Refining a minibinder against NrdR

Our target was the transcriptional repressor NrdR from Paraburkholderia phytofirmans.

Its sequence was: MHCPFCRHADTQVVDSRVSEDGATIRRRRRCPACDKRFTTYERVELALPSVVKKDGSRTEFDRRKIVASMQLALRKRPVAADAIDAAVARIEYLLLGSGEREVRSERLGELVMNELRALDTIAYVRFASVYRRFEDVSEFEDVIEEFRRASSPPKPSRKR

The binder began as: REALLEYLESVIGLLAAFPELFDFPPPNAKGIYYILKALIEDLGDERVEEIFERYREEFVEEGGEISPEEIEEFIEILKELYEAVKS

Every structure and binding effect you will meet here was predicted by computer, not measured at the bench.

The first mutant was L14→Y + K30→I + E65→Q. Only L14, in the binder's first helix, had steady target partners: S69, L72 and F127. Predicted engagement persisted about unchanged, so the starting design remained the parent sequence. Tyrosine added hydrogen bonds to the target's backbone, and Q65 one to its R133, without evident net benefit.

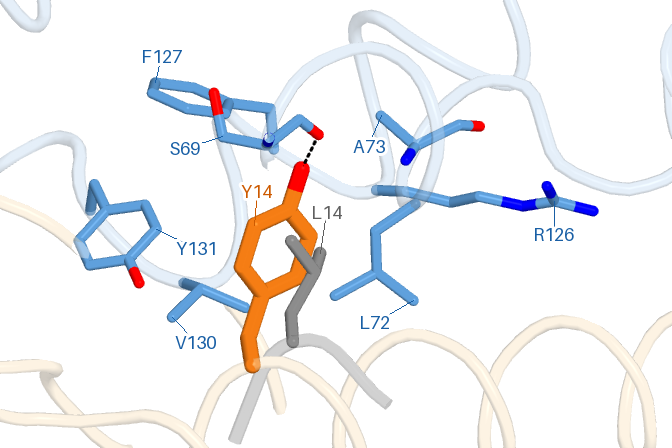
L14→Y beside target S69, L72 and F127, with the old side chain gray, the new one orange and target residues blue. Dashes in these pictures mark polar contacts in a single prediction; the text goes by what most predictions agree on, which may be fewer bonds.

G31→H changed a second-helix glycine that grazed target S129 and F140. Predicted recognition was poorer. Histidine met target F134 and F140, but the binder shifted, suggesting that the bulk was hard to accommodate.

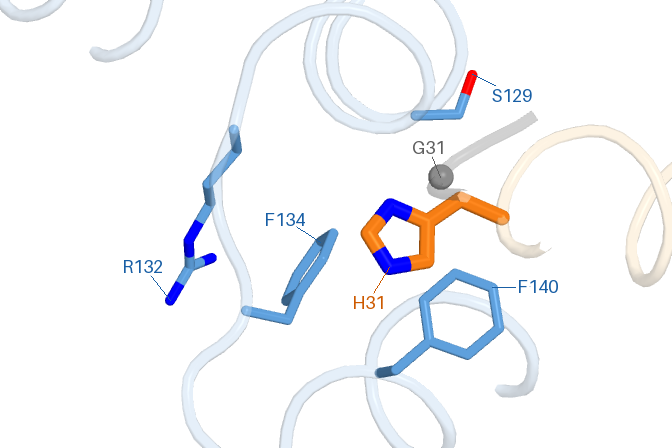
G31→H with target S129, F134 and F140.

L21→N replaced a loop leucine that just brushed target K65. If the binder took this on, the prediction said, engagement would be enhanced, so it became the parent sequence. Asparagine hardly touched the target either, but binder P26 and E65 gained target K54, perhaps because the loop settled differently.

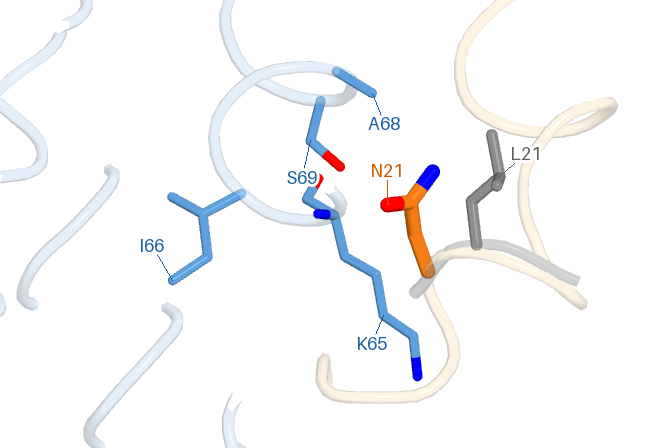
L21→N near target K65 and S69.

E20→D + I35→Q changed a first-helix glutamate without steady partners and a second-helix isoleucine nestled against target V125, F140, I144 and F147. Against the parent sequence, this mutant lost on predicted affinity. The D20 backbone bonded to target K65, while Q35 let go of target I144; either edit could have been responsible.

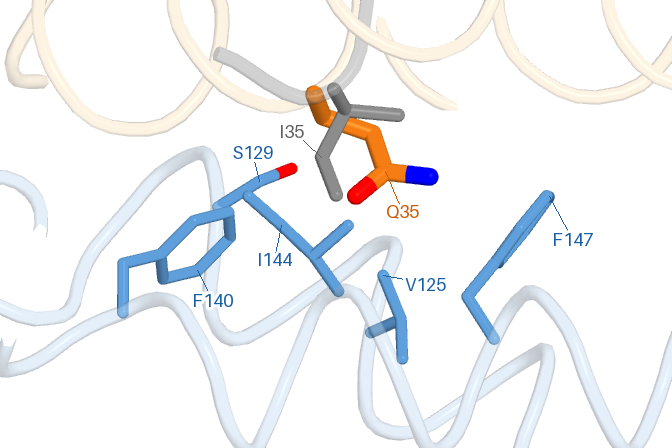
I35→Q among target V125, F140, I144 and F147.

Then I35→Q came alone, at that same hydrophobic patch. Predicted affinity was compromised. Glutamine kept target F140 and F147 but lost V125 and I144, so in this parent sequence the polar replacement probably cost useful packing.

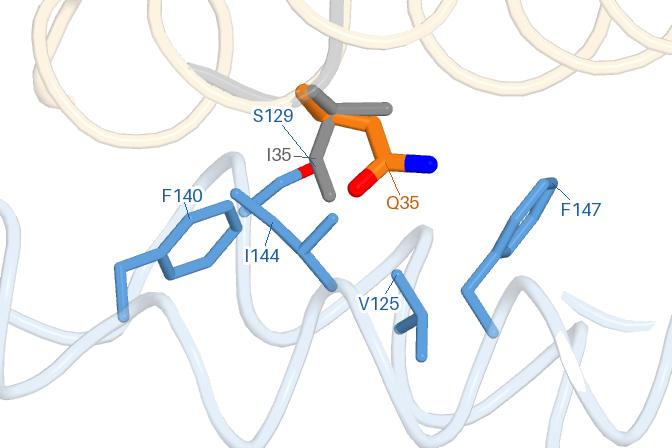
I35→Q facing target V125, F140 and I144.

Y34→F removed the hydroxyl from a second-helix tyrosine resting on target F140. With it, the binder was expected to bind less avidly. The ring kept that partner and added target V137, but binder I35 lost target I144, a possible indirect cost.

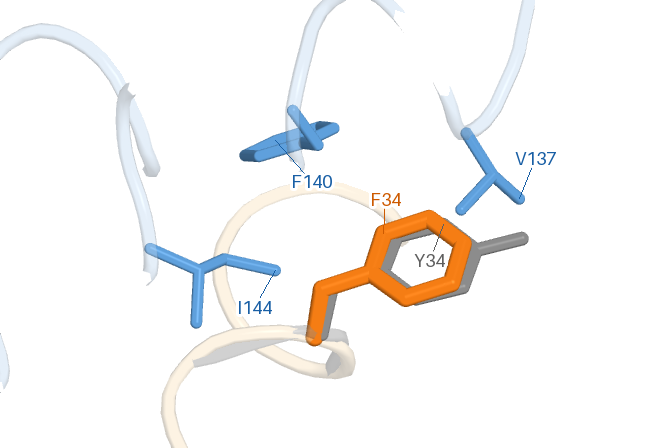
Y34→F beside target V137, F140 and I144.

E20→G + N21→H altered the junction of first helix and loop, where E20 had no steady partner and N21 skimmed target K65. Predicted engagement waned. Neither newcomer made firmer contact, and binder P26 lost target K54; glycine may have loosened the helix, or histidine disturbed the loop.

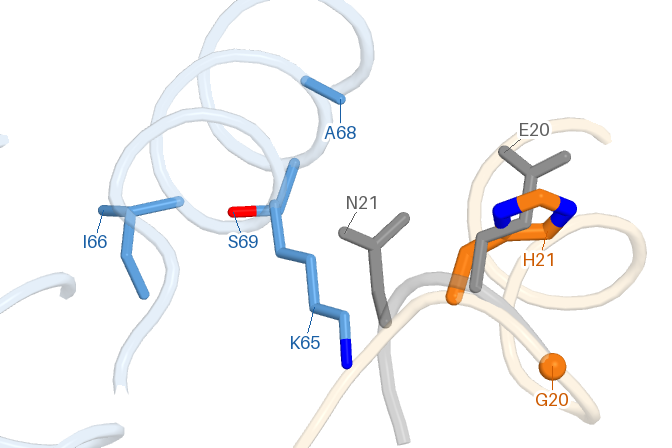
E20→G + N21→H near target K65 and S69.

F22→Q + V48→A changed a loop residue whose backbone bonded to target K53 and a third-helix valine off the interface. Predicted recognition was slightly better, and both edits were carried forward. Q22 lay against target K53, plausibly a comfortable neighbor for a polar side chain, though neither edit was tested alone.

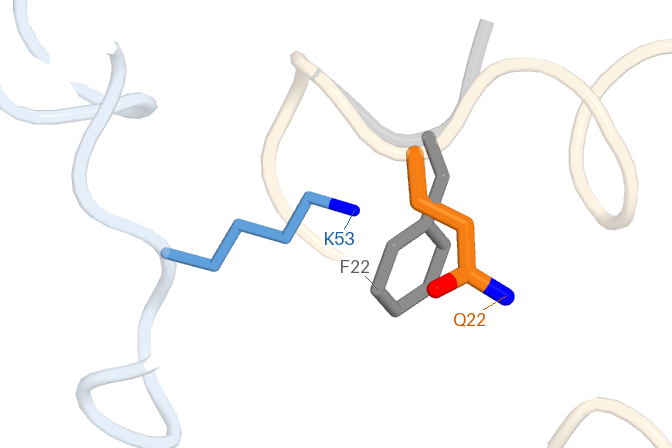
F22→Q beside target K53.

S10→D + L14→H + A17→V all fell in the first helix. S10 had hydrogen-bonded to the target's L72 backbone, L14 had touched target S69, L72, F127 and V130, and A17 had grazed that same L72. With these edits, engagement was predicted to be severely impaired. D10 lost the hydrogen bond, H14 lost target F127 and V130, and V17 found no steady partner. Added polarity probably suited this largely hydrophobic surface badly.

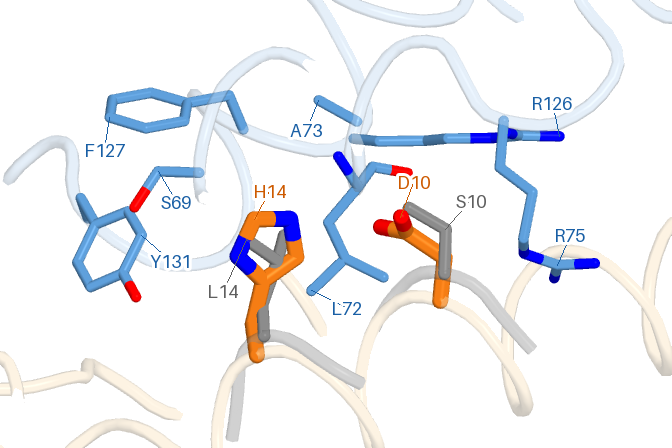
S10→D + L14→H with target L72, R126 and F127.

E9→W + A38→G replaced a first-helix glutamate salt-bridged to target R75 and K76, and a second-helix alanine touching target I144. This mutant lost to the parent sequence on predicted affinity. Tryptophan leaned on R75 but could not pair charges, and glycine gave up I144; either loss might have mattered.

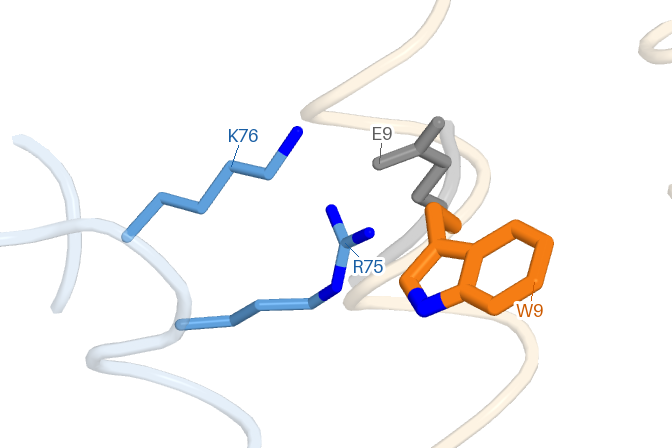
E9→W beside target R75 and K76.

F18→Y + D23→Q changed a first-helix ring against target Y131 and a loop aspartate that hydrogen-bonded to target T59 and salt-bridged to its K65. Predicted affinity improved, and the pair joined the parent sequence. Y18 kept its partner, while Q23 settled against target V51, F61 and D62, bonding to the D62 backbone. A neutral amide may have been more welcome beside that acidic residue, though the credit could not be divided.

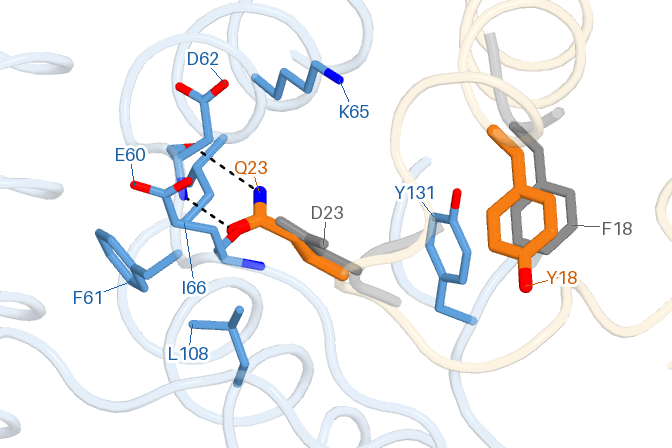
F18→Y + D23→Q with target F61, D62, K65 and Y131.

Next came F24→L + L39→M. In the loop, F24 had contacted target S69, L108, G109, V112, F127 and Y131; in the second helix, L39 had touched target F147. The binder was expected to bind about as before, and the parent sequence stood. L24 met target I66, F127 and Y131, and M39 kept F147, apparently preserving enough hydrophobic contact.

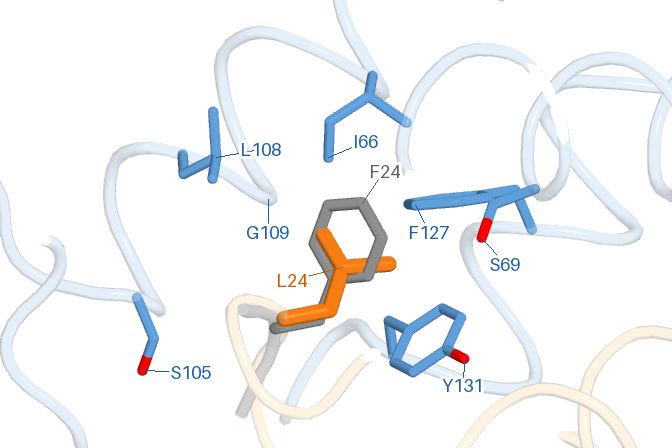
F24→L among target I66, L108, F127 and Y131.

F24→L + L39→M + E61→R revisited those hydrophobic sites and also reversed the charge of a loop residue without steady target contact. Predicted engagement intensified slightly, and all three edits were kept. L24 and M39 had the same partners as in the previous mutant, and R61 had none. It seemingly tipped the balance, but the contacts did not explain how.

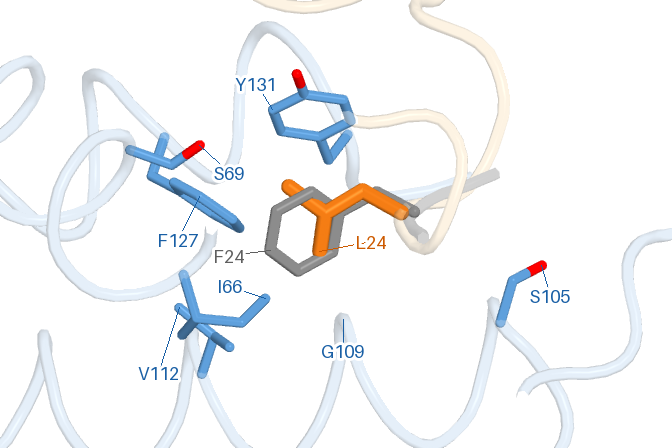
F24→L with target I66, V112, F127 and Y131.

Y18→I + P25→I replaced the first-helix ring on target Y131 and a loop proline against target S105, E106 and Y131. Predicted recognition was poorer. I25 added target R133, but I18 scarcely reached Y131. Losing aromatic contact, proline's rigidity, or both was the likely cost.

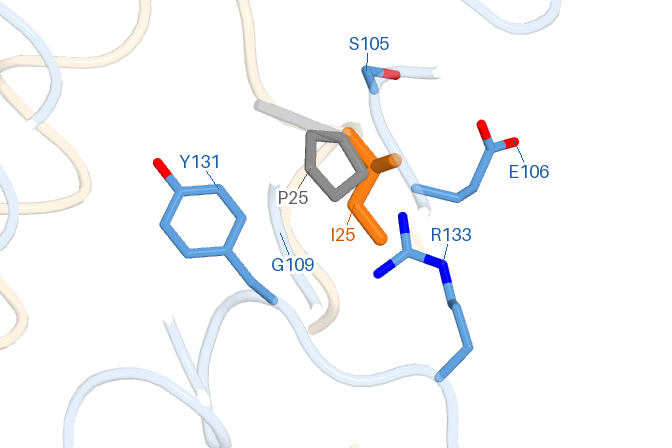
P25→I near target S105, E106, Y131 and R133.

I35→Q now returned, in a parent sequence where the isoleucine touched target V125 and I144. If the binder took it on here, engagement was predicted to be slightly enhanced, and the edit was carried forward. Q35 held target V125 and traded I144 for F147. Isoleucine had lost some partners as other edits accumulated, so perhaps there was less to sacrifice.

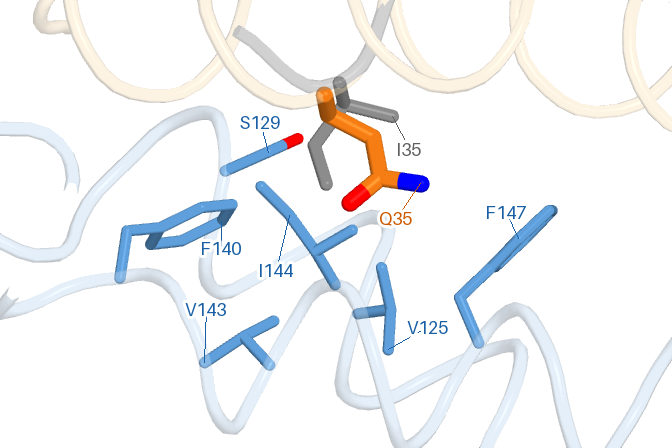
I35→Q beside target V125, I144 and F147.

S10→D + A17→F + G31→M changed the serine bonded to the target's L72 backbone, the alanine grazing L72, and the glycine skimming target S129, F134 and F140. Against the parent sequence, this mutant lost heavily on predicted affinity. D10 formed salt bridges with target R75 and R126, and both larger side chains gained contacts, yet binder E6 and Y7 lost hold of R126. The new interactions may have displaced better ones.

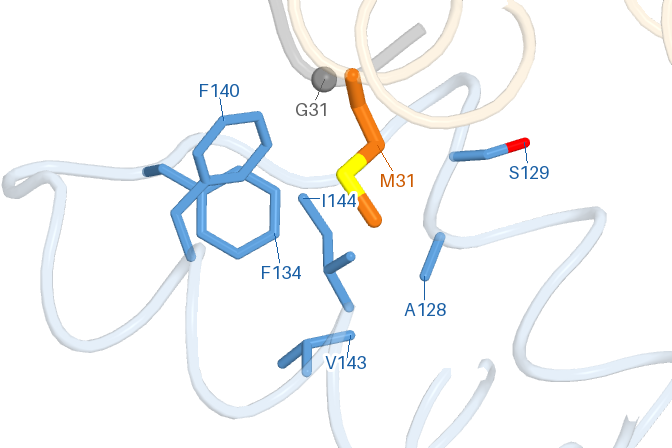
G31→M among target S129, F134, F140 and I144.

E20→D + Y55→H changed a glutamate whose backbone now bonded to target K65 and a third-helix tyrosine without steady target contact. Predicted affinity was essentially unaltered, and the parent sequence stayed. D20 kept the bond, which presumably did not depend on side-chain length, and H55 remained off the interface.

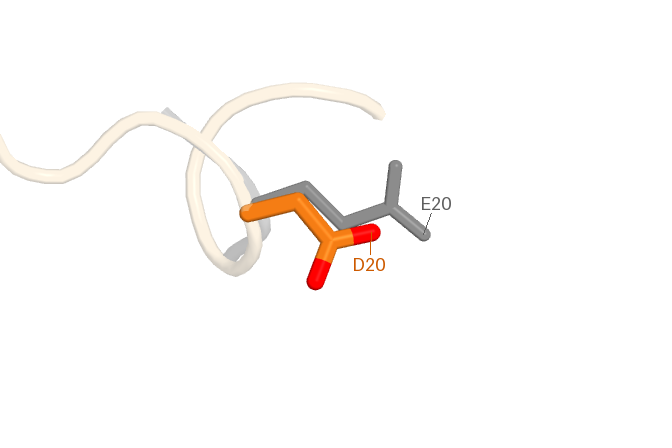
E20→D, with no target residue close enough to be drawn.

The best design overall therefore carried F18→Y + L21→N + F22→Q + D23→Q + F24→L + I35→Q + L39→M + V48→A + E61→R. It was predicted to bind far better than the start, with a confidently modelled interface.

Its sequence was: REALLEYLESVIGLLAAYPENQQLPPPNAKGIYYQLKAMIEDLGDERAEEIFERYREEFVREGGEISPEEIEEFIEILKELYEAVKS

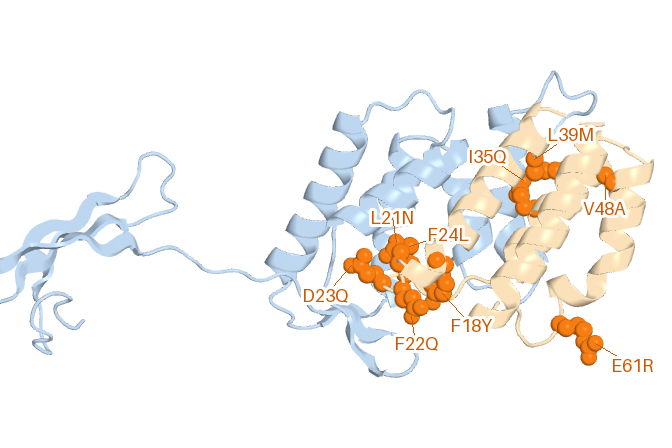
The whole final complex, with the target pale blue, the binder pale orange and side chains that differ from the start as orange spheres.

So what did NrdR want from a binder? Along the first helix, the predictions favored acidic E6 and E9 facing target R75, K76 and R126, a small hydrogen-bonding S10, a large, mostly nonpolar residue at 14 against target L72 and F127, and an aromatic ring at 18 against target Y131. In the binder's loop, they favored neutral amides at 21 to 23, then leucine or phenylalanine at 24 and proline at 25. In its second helix, they favored glycine at 31, tyrosine at 34 against target F140, and leucine or methionine at 39 against target F147. Whether isoleucine or glutamine served better at 35 depended on the rest of the binder.

They disfavored bulk at binder position 31 and, judging only from combined edits, aspartate at 10, histidine at 14, and losing the charge at 9 or the ring at 18. Extra contacts alone were no guarantee of better predicted binding, especially when established ones gave way.